# Stepwise mutation of a nanobody against flagellar protein FliT

The target was FliT, a small helical chaperone of the bacterial flagellar export system. The site was a helical surface on which hydrophobic side chains lay among charged and polar ones.

Target sequence: MSIFNQLGDLDHRLQSVLENDELDTEEIHLLVDKREQIITKLIAACQRNPNLKQSDEWLQVEQSTRRIATHMQTKTDQLGLELRKYRHGRKSLQQYQKFI

The binder was a 125-residue nanobody (VHH) with this starting sequence: QVQLVESGGGVVQTGDSLMLSCTVSGHISSTYAMGWFRQTPRKQREFVAAISWVFVITIYGNSVKGRFTVSRDNAKNMVYLRMNSLKPEDTAVYFCAVGGFWGLYLGGPDAADYWGQGTQVTVSS

Predicted starting complex, target first:
């Protein structure tokens, strides 16, 4: 419940950011890093309750992940490699997020 | 300890197909993804493809979209890169990588937590 709501809210925000004329690359990176942290919690919950993988909420997360991946691909076509260059300088933040 | 070993590289002609394999040994988190990068001597490492472990969702770099396919075999702990319609500009050392799905896609040269040693692909004119 809480995990699925957190993903829903985050995915809504991420889709909104991706629709902007000028992409906020810092916010996109923060949102996707947070998304990976929440997915980690979801997987742990599924280990405790495997029935979650059969739920409508799980299907919605899978579909949202697929939609975001497509949207990101379209936007990176427009921006070239700018999103990737920004992340190069964020290595220490990524390590910090692994430990929270 | 996680180790990645690539295989399947070689010399081919323009228009040929080639399949690379990567064997993953050790234990990785099910939240990780697997992917491929490539590098030529004069350029930074370029993202090629990644596949999510949990959702089996793929993403590709622009230069290979439509020509390359990433896939995996969970039972064998292997990831594959099928490369079709090869061009001279695909010539590079190809690296297998493990890390977060979005981290691999959006990260720079240090995007992955684990890297293989690479396999050379050379496409002749």
């Amino acid at each position: 419940m809480s995990i699925f709501n957190q993903l829903g809210d985050l995915d809504h925000r991420l889709q909104s950011v991706l629709e902007n004329d000028e992409l906020d690359t810092e916010e996109i990176h923060l949102l996707v890093d947070k998304r990976e942290q929440i997915i980690t919690k979801l997987i742990a919950a599924c280990q405790r309750n495997p029935n979650l993988k059969q739920s409508d909420e799980w299907l919605q997360v899978e579909q949202s992940t697929r939609r975001i991946a497509t949207h990101m691909q379209t936007k990176t076509d427009q921006l070239g490699l700018e999103l990737r260059k920004y992340r190069h300088g964020r290595k220490s933040l990524q390590q910090y997020q692994k430990f929270i | 300890q996680v180790q990645l070993v690539e295989s399947g590289g070689g010399v081919v002609q323009t228009g040929d197909s080639l399949m690379l394999s990567c064997t993953v040994s050790g234990h990785i988190s099910s939240t990780y993804a697997m992917g491929w990068f490539r590098q030529t001597p004069r350029k930074q490492r370029e993202f090629v493809a990644a596949i999510s472990w949990v959702f089996v969702i793929t993403i590709y770099g622009n230069s290979v979209k439509g020509r390359f396919t990433v896939s995996r075999d969970n039972a064998k702990n292997m990831v594959y890169l099928r490369m079709n319609s090869l061009k001279p500009e695909d010539t590079a050392v190809y690296f297998c990588a493990v890390g977060g799905f979005w981290g691999l896609y959006l990260g720079g040269p240090d995007a992955a937590d684990y890297w293989g040693q690479g396999t050379q692909v050379t496409v002749s004119s």

Residues were numbered sequentially along each chain, not by an antibody convention. All structures and effects on binding were computed rather than measured. Each step mutated the baseline, meaning the best design up to that point, and was compared with it.

## Step 1: Phe101→Pro and Trp102→Thr

The Phe101→Pro/Trp102→Thr variant was predicted to engage the target far less strongly than the baseline did. In the starting CDR3, Trp102 lay against target Val32, Glu36, Ile68, Ala69 and Met72, and both mutated residues had formed backbone hydrogen bonds to Glu36. The variant could not be placed reliably on FliT. Loss of aromatic bulk and the backbone constraint of proline were both plausible causes, and the pair was discarded.

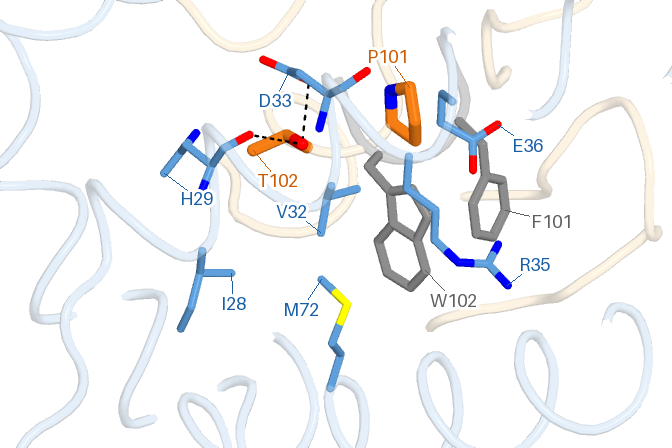
Phe101→Pro and Trp102→Thr near target Val32, Arg35, Glu36 and Met72, with old side chains in gray, new ones in orange and target residues in blue. Each close-up shows one of several predicted models, with close polar atoms joined by dashes; some don't hold up in repeat predictions, and the text doesn't count them.

## Step 2: Gly103→Asp and Ala111→Asn

The Gly103→Asp/Ala111→Asn variant, set against the baseline, was a roughly equivalent binder in the prediction. In CDR3, Gly103 had only grazed target Glu36 and Arg87, and Ala111 had lacked a consistent partner. Asp103 formed salt bridges with target Arg87 and Lys91, while Asn111 rested against Lys91. These polar contacts may have returned little more than the cost of shedding water. Neither mutation was kept.

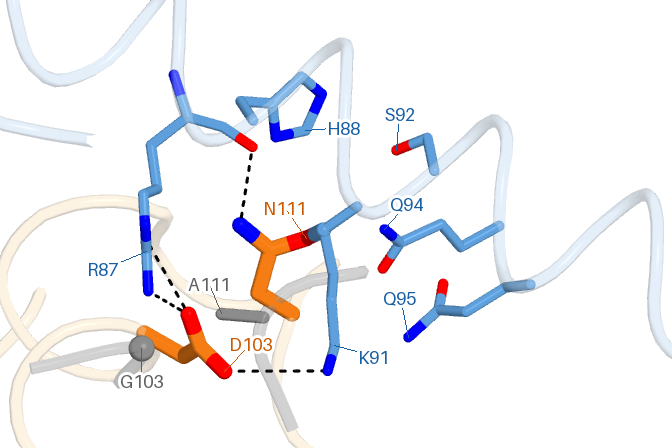
Gly103→Asp and Ala111→Asn with target Arg87, His88 and Lys91.

## Step 3: Thr31→Ile and Asp110→Lys

With Thr31→Ile and Asp110→Lys, the nanobody ended up with better predicted binding. Thr31 in CDR1 had contacted target Thr40 and Ile43, whereas Ile31 only brushed Ile43. In CDR3, Asp110 had been marginally in contact with target His88 and Lys91, and Lys110 found no lasting partner.

The mutated residues' own contacts thus did not explain the gain. It may have been indirect, since binder Tyr32 now settled against target Glu36, Ile39 and Ile43. Both mutations entered the baseline.

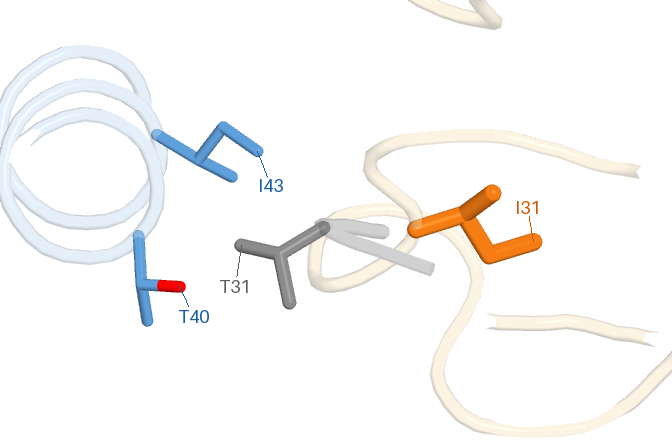
Thr31→Ile with target Thr40 and Ile43.

## Step 4: Ile57→Tyr

Introducing Ile57→Tyr into CDR2 greatly decreased the predicted affinity. Either side chain lay against target Thr65 and Arg66, but the variant lost a backbone hydrogen bond from binder Val56 to target Arg66 and a salt bridge from binder Lys65 to target Asp77. The larger ring may have disturbed the seating of the loop and nearby framework without reaching any new partner. Ile57 was retained.

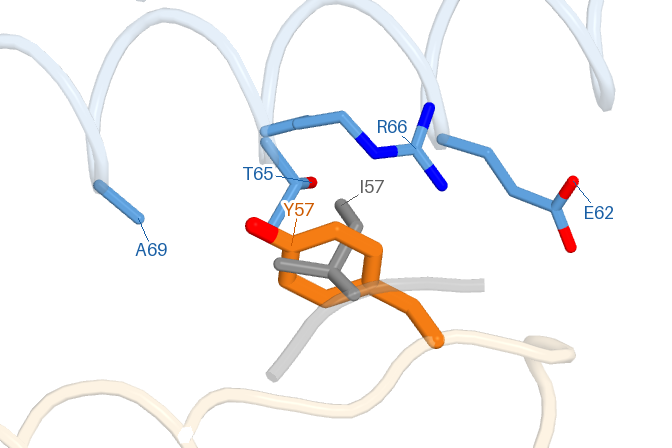
Ile57→Tyr with target Glu62, Thr65, Arg66 and Ala69.

## Step 5: Trp102→Phe

Versus the baseline, the Trp102→Phe variant was predicted to be the stronger binder. Phe102 preserved the contacts of this CDR3 position with target Val32, Ile68, Ala69 and Met72, and added Arg35 and Thr65 while giving up Glu36. Binder Tyr32 gained a hydrogen bond to target Arg35.

The improvement came despite several losses, including the backbone hydrogen bonds from binder positions 101 and 102 to target Glu36. This suggested that the smaller, wholly nonpolar ring fitted the largely hydrophobic patch between the helices better than the indole did. Phe102 was carried forward.

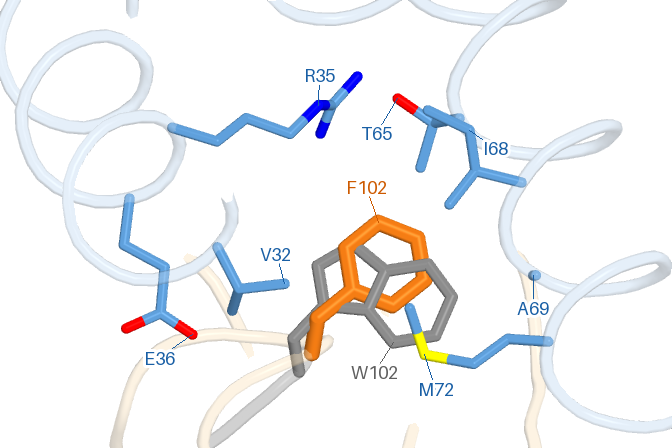
Trp102→Phe among target Val32, Arg35, Thr65, Ile68, Ala69 and Met72.

## Step 6: Tyr32→Ser and Lys110→Asp

The binder carrying Tyr32→Ser and Lys110→Asp outperformed the baseline in modelled binding. Tyr32 in CDR1 had hydrogen-bonded to target Arg35 and leaned on Ile39 and Ile43; the much smaller Ser32 hydrogen-bonded to Glu36 instead. Position 110, where lysine had by then skimmed target Lys91, reverted to aspartate and made no persistent contact.

Elsewhere, binder Leu106 reached target His29 and binder Pro109 reached target Arg87, although binder Gly103 lost a backbone hydrogen bond to Glu36. A short hydroxyl side chain may have suited the acidic Glu36, and removing a lysine near Lys91 may also have helped. The two effects were not separated, and both mutations were kept.

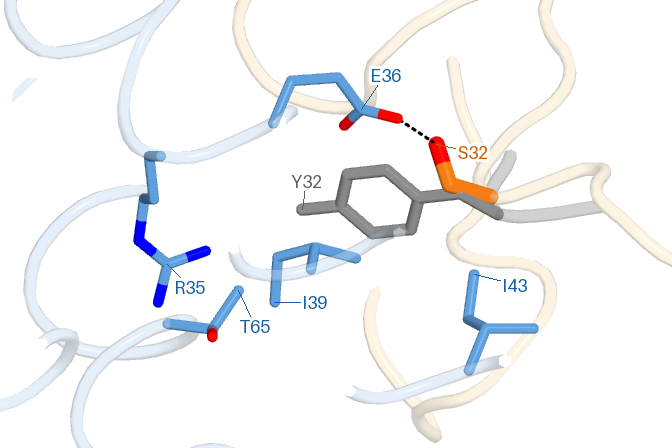
Tyr32→Ser with target Arg35, Glu36, Ile39 and Ile43.

## Step 7: Phe55→Lys

The Phe55→Lys variant was computed to engage the target less strongly than the baseline did. Phe55 in CDR2 had covered target Ile39, Trp58, Val61 and Glu62. Lys55 kept only Glu62, with which it formed a salt bridge. Binder Val54 also lost its contact with target Ile43, while binder Trp53 gained one. The ion pair apparently could not compensate for uncovering a hydrophobic patch, and Phe55 stayed.

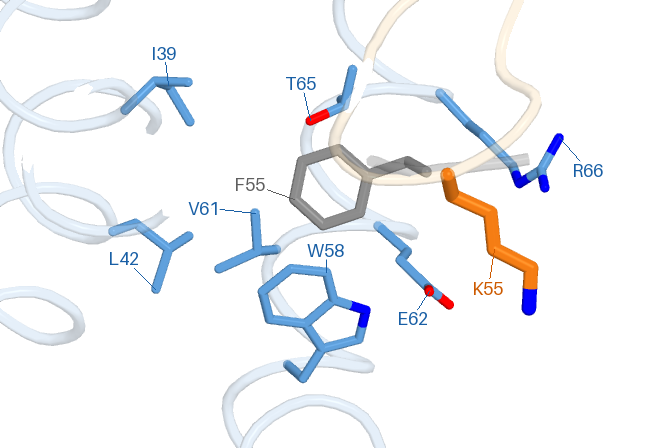
Phe55→Lys with target Ile39, Trp58, Val61 and Glu62.

## Step 8: Gly103→Ser and Tyr105→Ile

The Gly103→Ser/Tyr105→Ile variant, set against the baseline, was a stronger predicted binder. Position 103 of CDR3 remained peripheral, with serine only skirting target Val32 and Asp33. Tyr105 had lain along target Met72, Gln73 and Thr76 and hydrogen-bonded to Thr76, whereas Ile105 sat against Ala69 and Gln73.

New contacts also appeared from binder Phe102, Leu106 and Ser30 to target Leu14, Met72 and Ile43, respectively. The more compact isoleucine may have let CDR3 settle closer to the helices, although a contribution from serine could not be excluded. Both mutations joined the baseline.

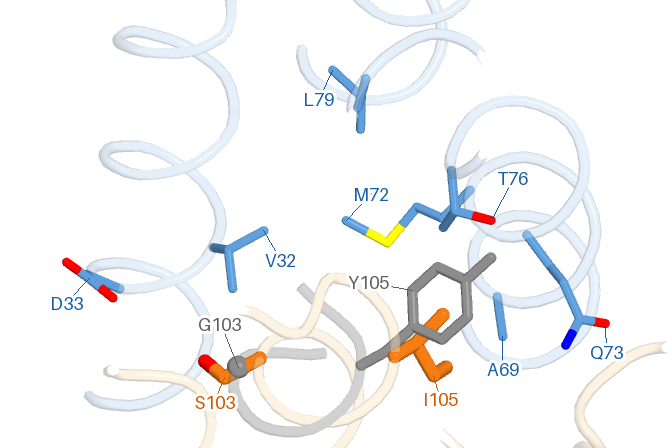
Gly103→Ser and Tyr105→Ile with target Val32, Asp33, Ala69, Met72, Gln73 and Thr76.

## Step 9: Phe102→Trp and Ile105→Gln

As for Phe102→Trp with Ile105→Gln, the nanobody ended up binding worse in the prediction. Trp102 touched the same target residues as Phe102 and added a hydrogen bond to the backbone of Thr65. Gln105 contacted target Ala69 and Met72 and hydrogen-bonded to Gln73 and the Ala69 backbone. Additional hydrogen bonds therefore did not ensure improvement. The result agreed with the preference for phenylalanine in step 5, but the share of glutamine was unresolved. The pair was dropped.

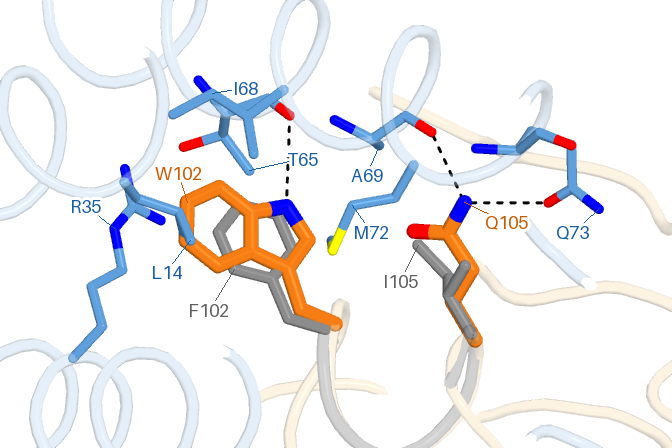
Phe102→Trp and Ile105→Gln with target Leu14, Thr65, Ala69, Met72 and Gln73.

## Step 10: Phe55→Asn

Introducing Phe55→Asn decreased the computed affinity. Phe55 had spanned target Ile39, Trp58, Val61, Glu62 and Thr65, but Asn55 held none of these contacts, and the binder shifted on the target. Binder Trp53 moved onto target Ile39, Ile43 and Trp58 without restoring the predicted binding. A short polar amide seemed ill suited to this patch, and the baseline was unchanged.

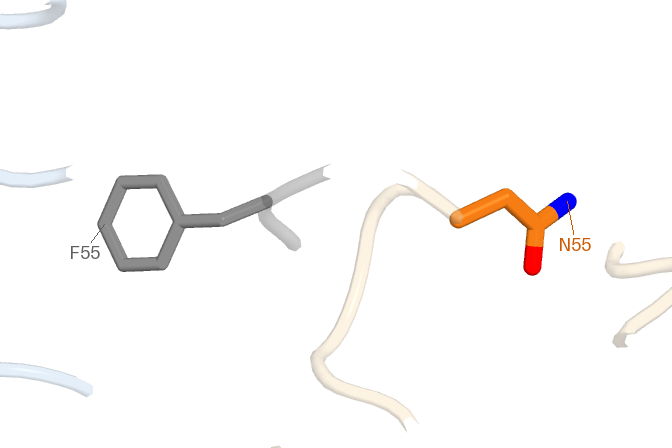
Phe55→Asn with the old binder superimposed on the new pose and no target residue close enough to be drawn.

## Step 11: Ser32→Asp

Versus the baseline, the Ser32→Asp variant was expected to be about as good a binder. Asp32 gave up the serine's hydrogen bond to target Glu36 and lay against Ile39. Binder Ser103 took over hydrogen bonding to Glu36, and binder Ser29 gained a backbone hydrogen bond to target Gln47, while Val56 lost those it had made to target Glu62 and Arg66. Gains and losses may have cancelled. Ser32 was retained.

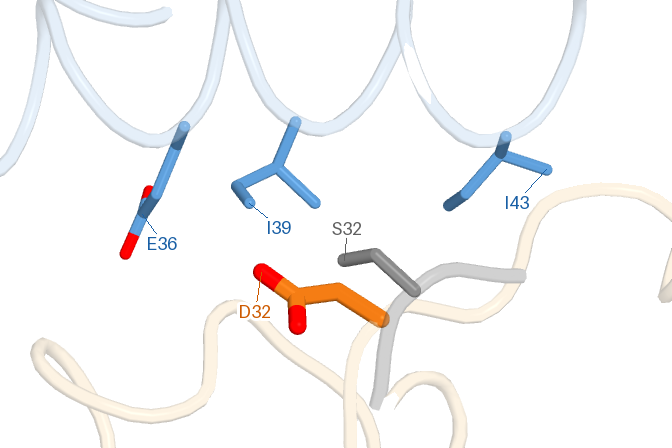
Ser32→Asp with target Glu36, Ile39 and Ile43.

## Step 12: Ser32→Ile and Phe55→Val

The binder carrying Ser32→Ile and Phe55→Val underperformed the baseline in predicted binding. Ile32 rested on target Glu36 and Ile39 but lacked a hydroxyl for hydrogen bonding. Val55 kept target Trp58, Glu62 and Thr65 yet no longer reached Ile39 or Val61. Valine may have been too small to replace the ring, though neither mutation was tested alone. Both were discarded.

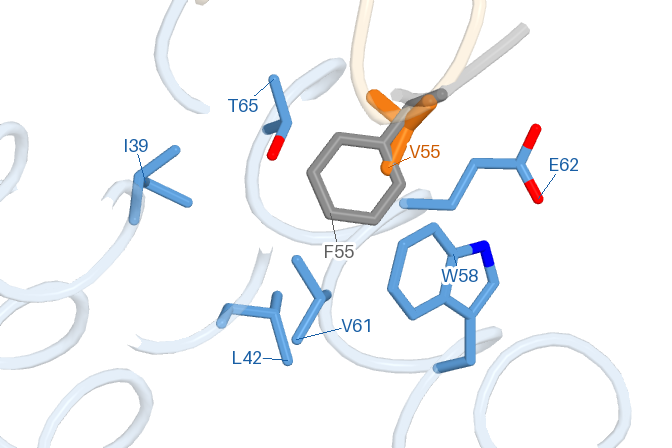
Phe55→Val with target Ile39, Trp58, Val61, Glu62 and Thr65.

## Step 13: Phe55→Leu and Phe101→Ser

The Phe55→Leu/Phe101→Ser variant was predicted to engage the target far less strongly than the baseline did. Leu55 preserved the phenylalanine's contacts except that with target Ile39. Phe101 in CDR3 had lain over target Thr65 and Ala69, whereas Ser101 had no stable partner, and binder Ile59 also lost contact with target Gln73. Removing aromatic packing from both loops at once may account for the size of the decline, which could not be assigned to either mutation. Neither was adopted.

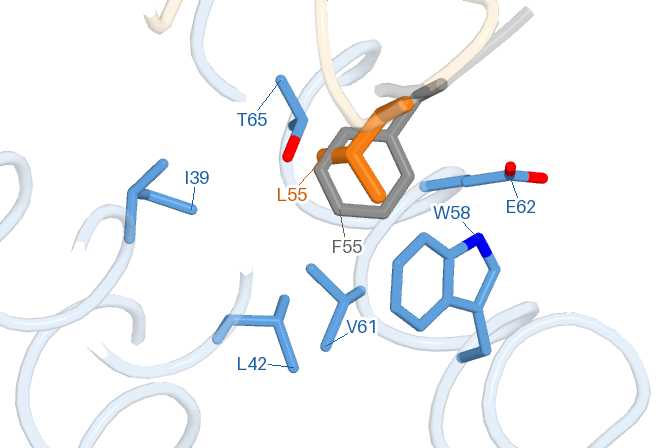
Phe55→Leu with target Ile39, Trp58, Val61, Glu62 and Thr65.

## Step 14: Ile59→Gln

The Ile59→Gln variant, set against the baseline, was modelled as an approximately equivalent binder. Ile59 in CDR2 had contacted target Ala69 and Gln73. Gln59 stayed against Gln73 and hydrogen-bonded to the Ala69 backbone, suggesting that this position could exchange nonpolar packing for a polar contact at little cost. Ile59 remained in the baseline.

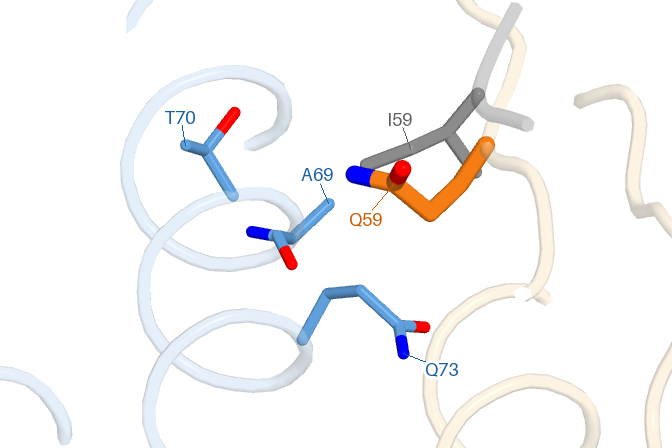
Ile59→Gln with target Ala69, Thr70 and Gln73.

## Step 15: Ile57→Glu and Phe102→Asp

With Ile57→Glu and Phe102→Asp, the nanobody ended up with far worse predicted binding. Glu57 formed a salt bridge with target Arg66 but lost the isoleucine's contacts with Glu62 and Thr65. Asp102 paired with target Arg35 and still touched Val32 and Met72, but it lost Leu14, Thr65, Ile68 and Ala69 and sat near the like charge of Glu36. Lost packing and charge repulsion probably outweighed the new salt bridges. The pair was rejected.

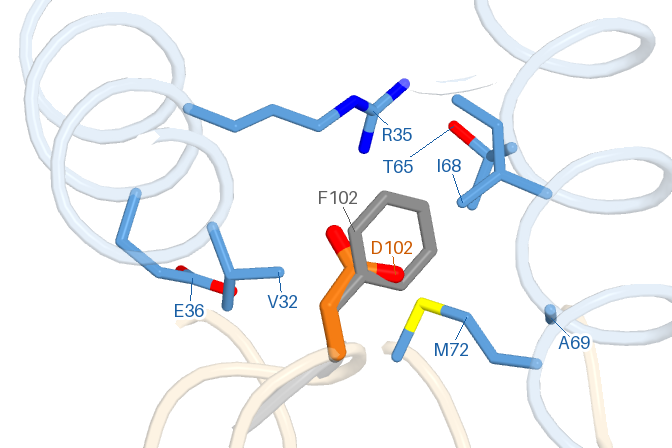
Phe102→Asp with target Val32, Arg35, Glu36 and Met72.

## Step 16: Val56→Ala and Ser103→Ala

Introducing Val56→Ala and Ser103→Ala left the predicted affinity essentially unchanged. Ala56 in CDR2 lacked the backbone hydrogen bonds that Val56 had made to target Glu62 and Arg66. Ala103 in CDR3, like serine, made only glancing contact with target Val32. Neither those bonds nor the serine hydroxyl appeared essential, and the baseline was kept.

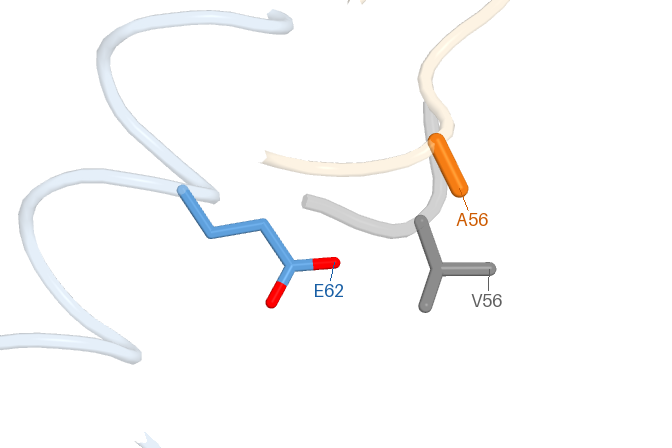
Val56→Ala with target Glu62.

## Final design and preferences of the site

The best design arose in step 8 and was predicted to bind far better than the starting nanobody, with a confidently modelled interface. It carried Thr31→Ile, Tyr32→Ser, Trp102→Phe, Gly103→Ser and Tyr105→Ile, position 110 having returned to aspartate.

Final sequence: QVQLVESGGGVVQTGDSLMLSCTVSGHISSISAMGWFRQTPRKQREFVAAISWVFVITIYGNSVKGRFTVSRDNAKNMVYLRMNSLKPEDTAVYFCAVGGFFSLILGGPDAADYWGQGTQVTVSS

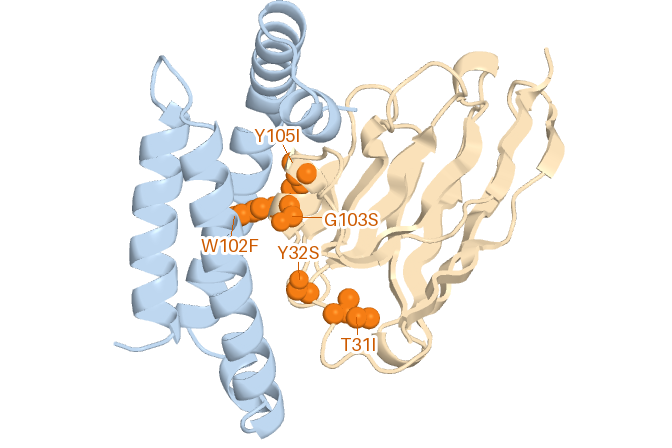
The final complex, with the target in pale blue, the binder in pale orange and side chains that differ from the start as orange spheres.

The predictions favored an interface built on two phenylalanines. Binder Phe102 occupied the patch formed by target Leu14, Val32, Ile68, Ala69 and Met72, where it did better than tryptophan. Binder Phe55 covered target Ile39, Trp58 and Val61, and every variant that replaced it fared worse. Around them, the favored binder had isoleucine rather than a bulky tyrosine at position 57 and, on the evidence of paired mutations only, an aromatic residue at 101 and a compact hydrophobic one at 105.

The binder's other tested positions appeared more permissive: serine or aspartate served at 32, isoleucine or glutamine at 59, and small residues at 56 and 103. The predictions disfavored shrinking the central phenylalanines or making those positions polar, even in exchange for salt bridges, and gave no clear reward for added ion pairs with target Arg87 and Lys91. Above all, they favored closely fitting nonpolar side chains on the hydrophobic faces of the FliT helices.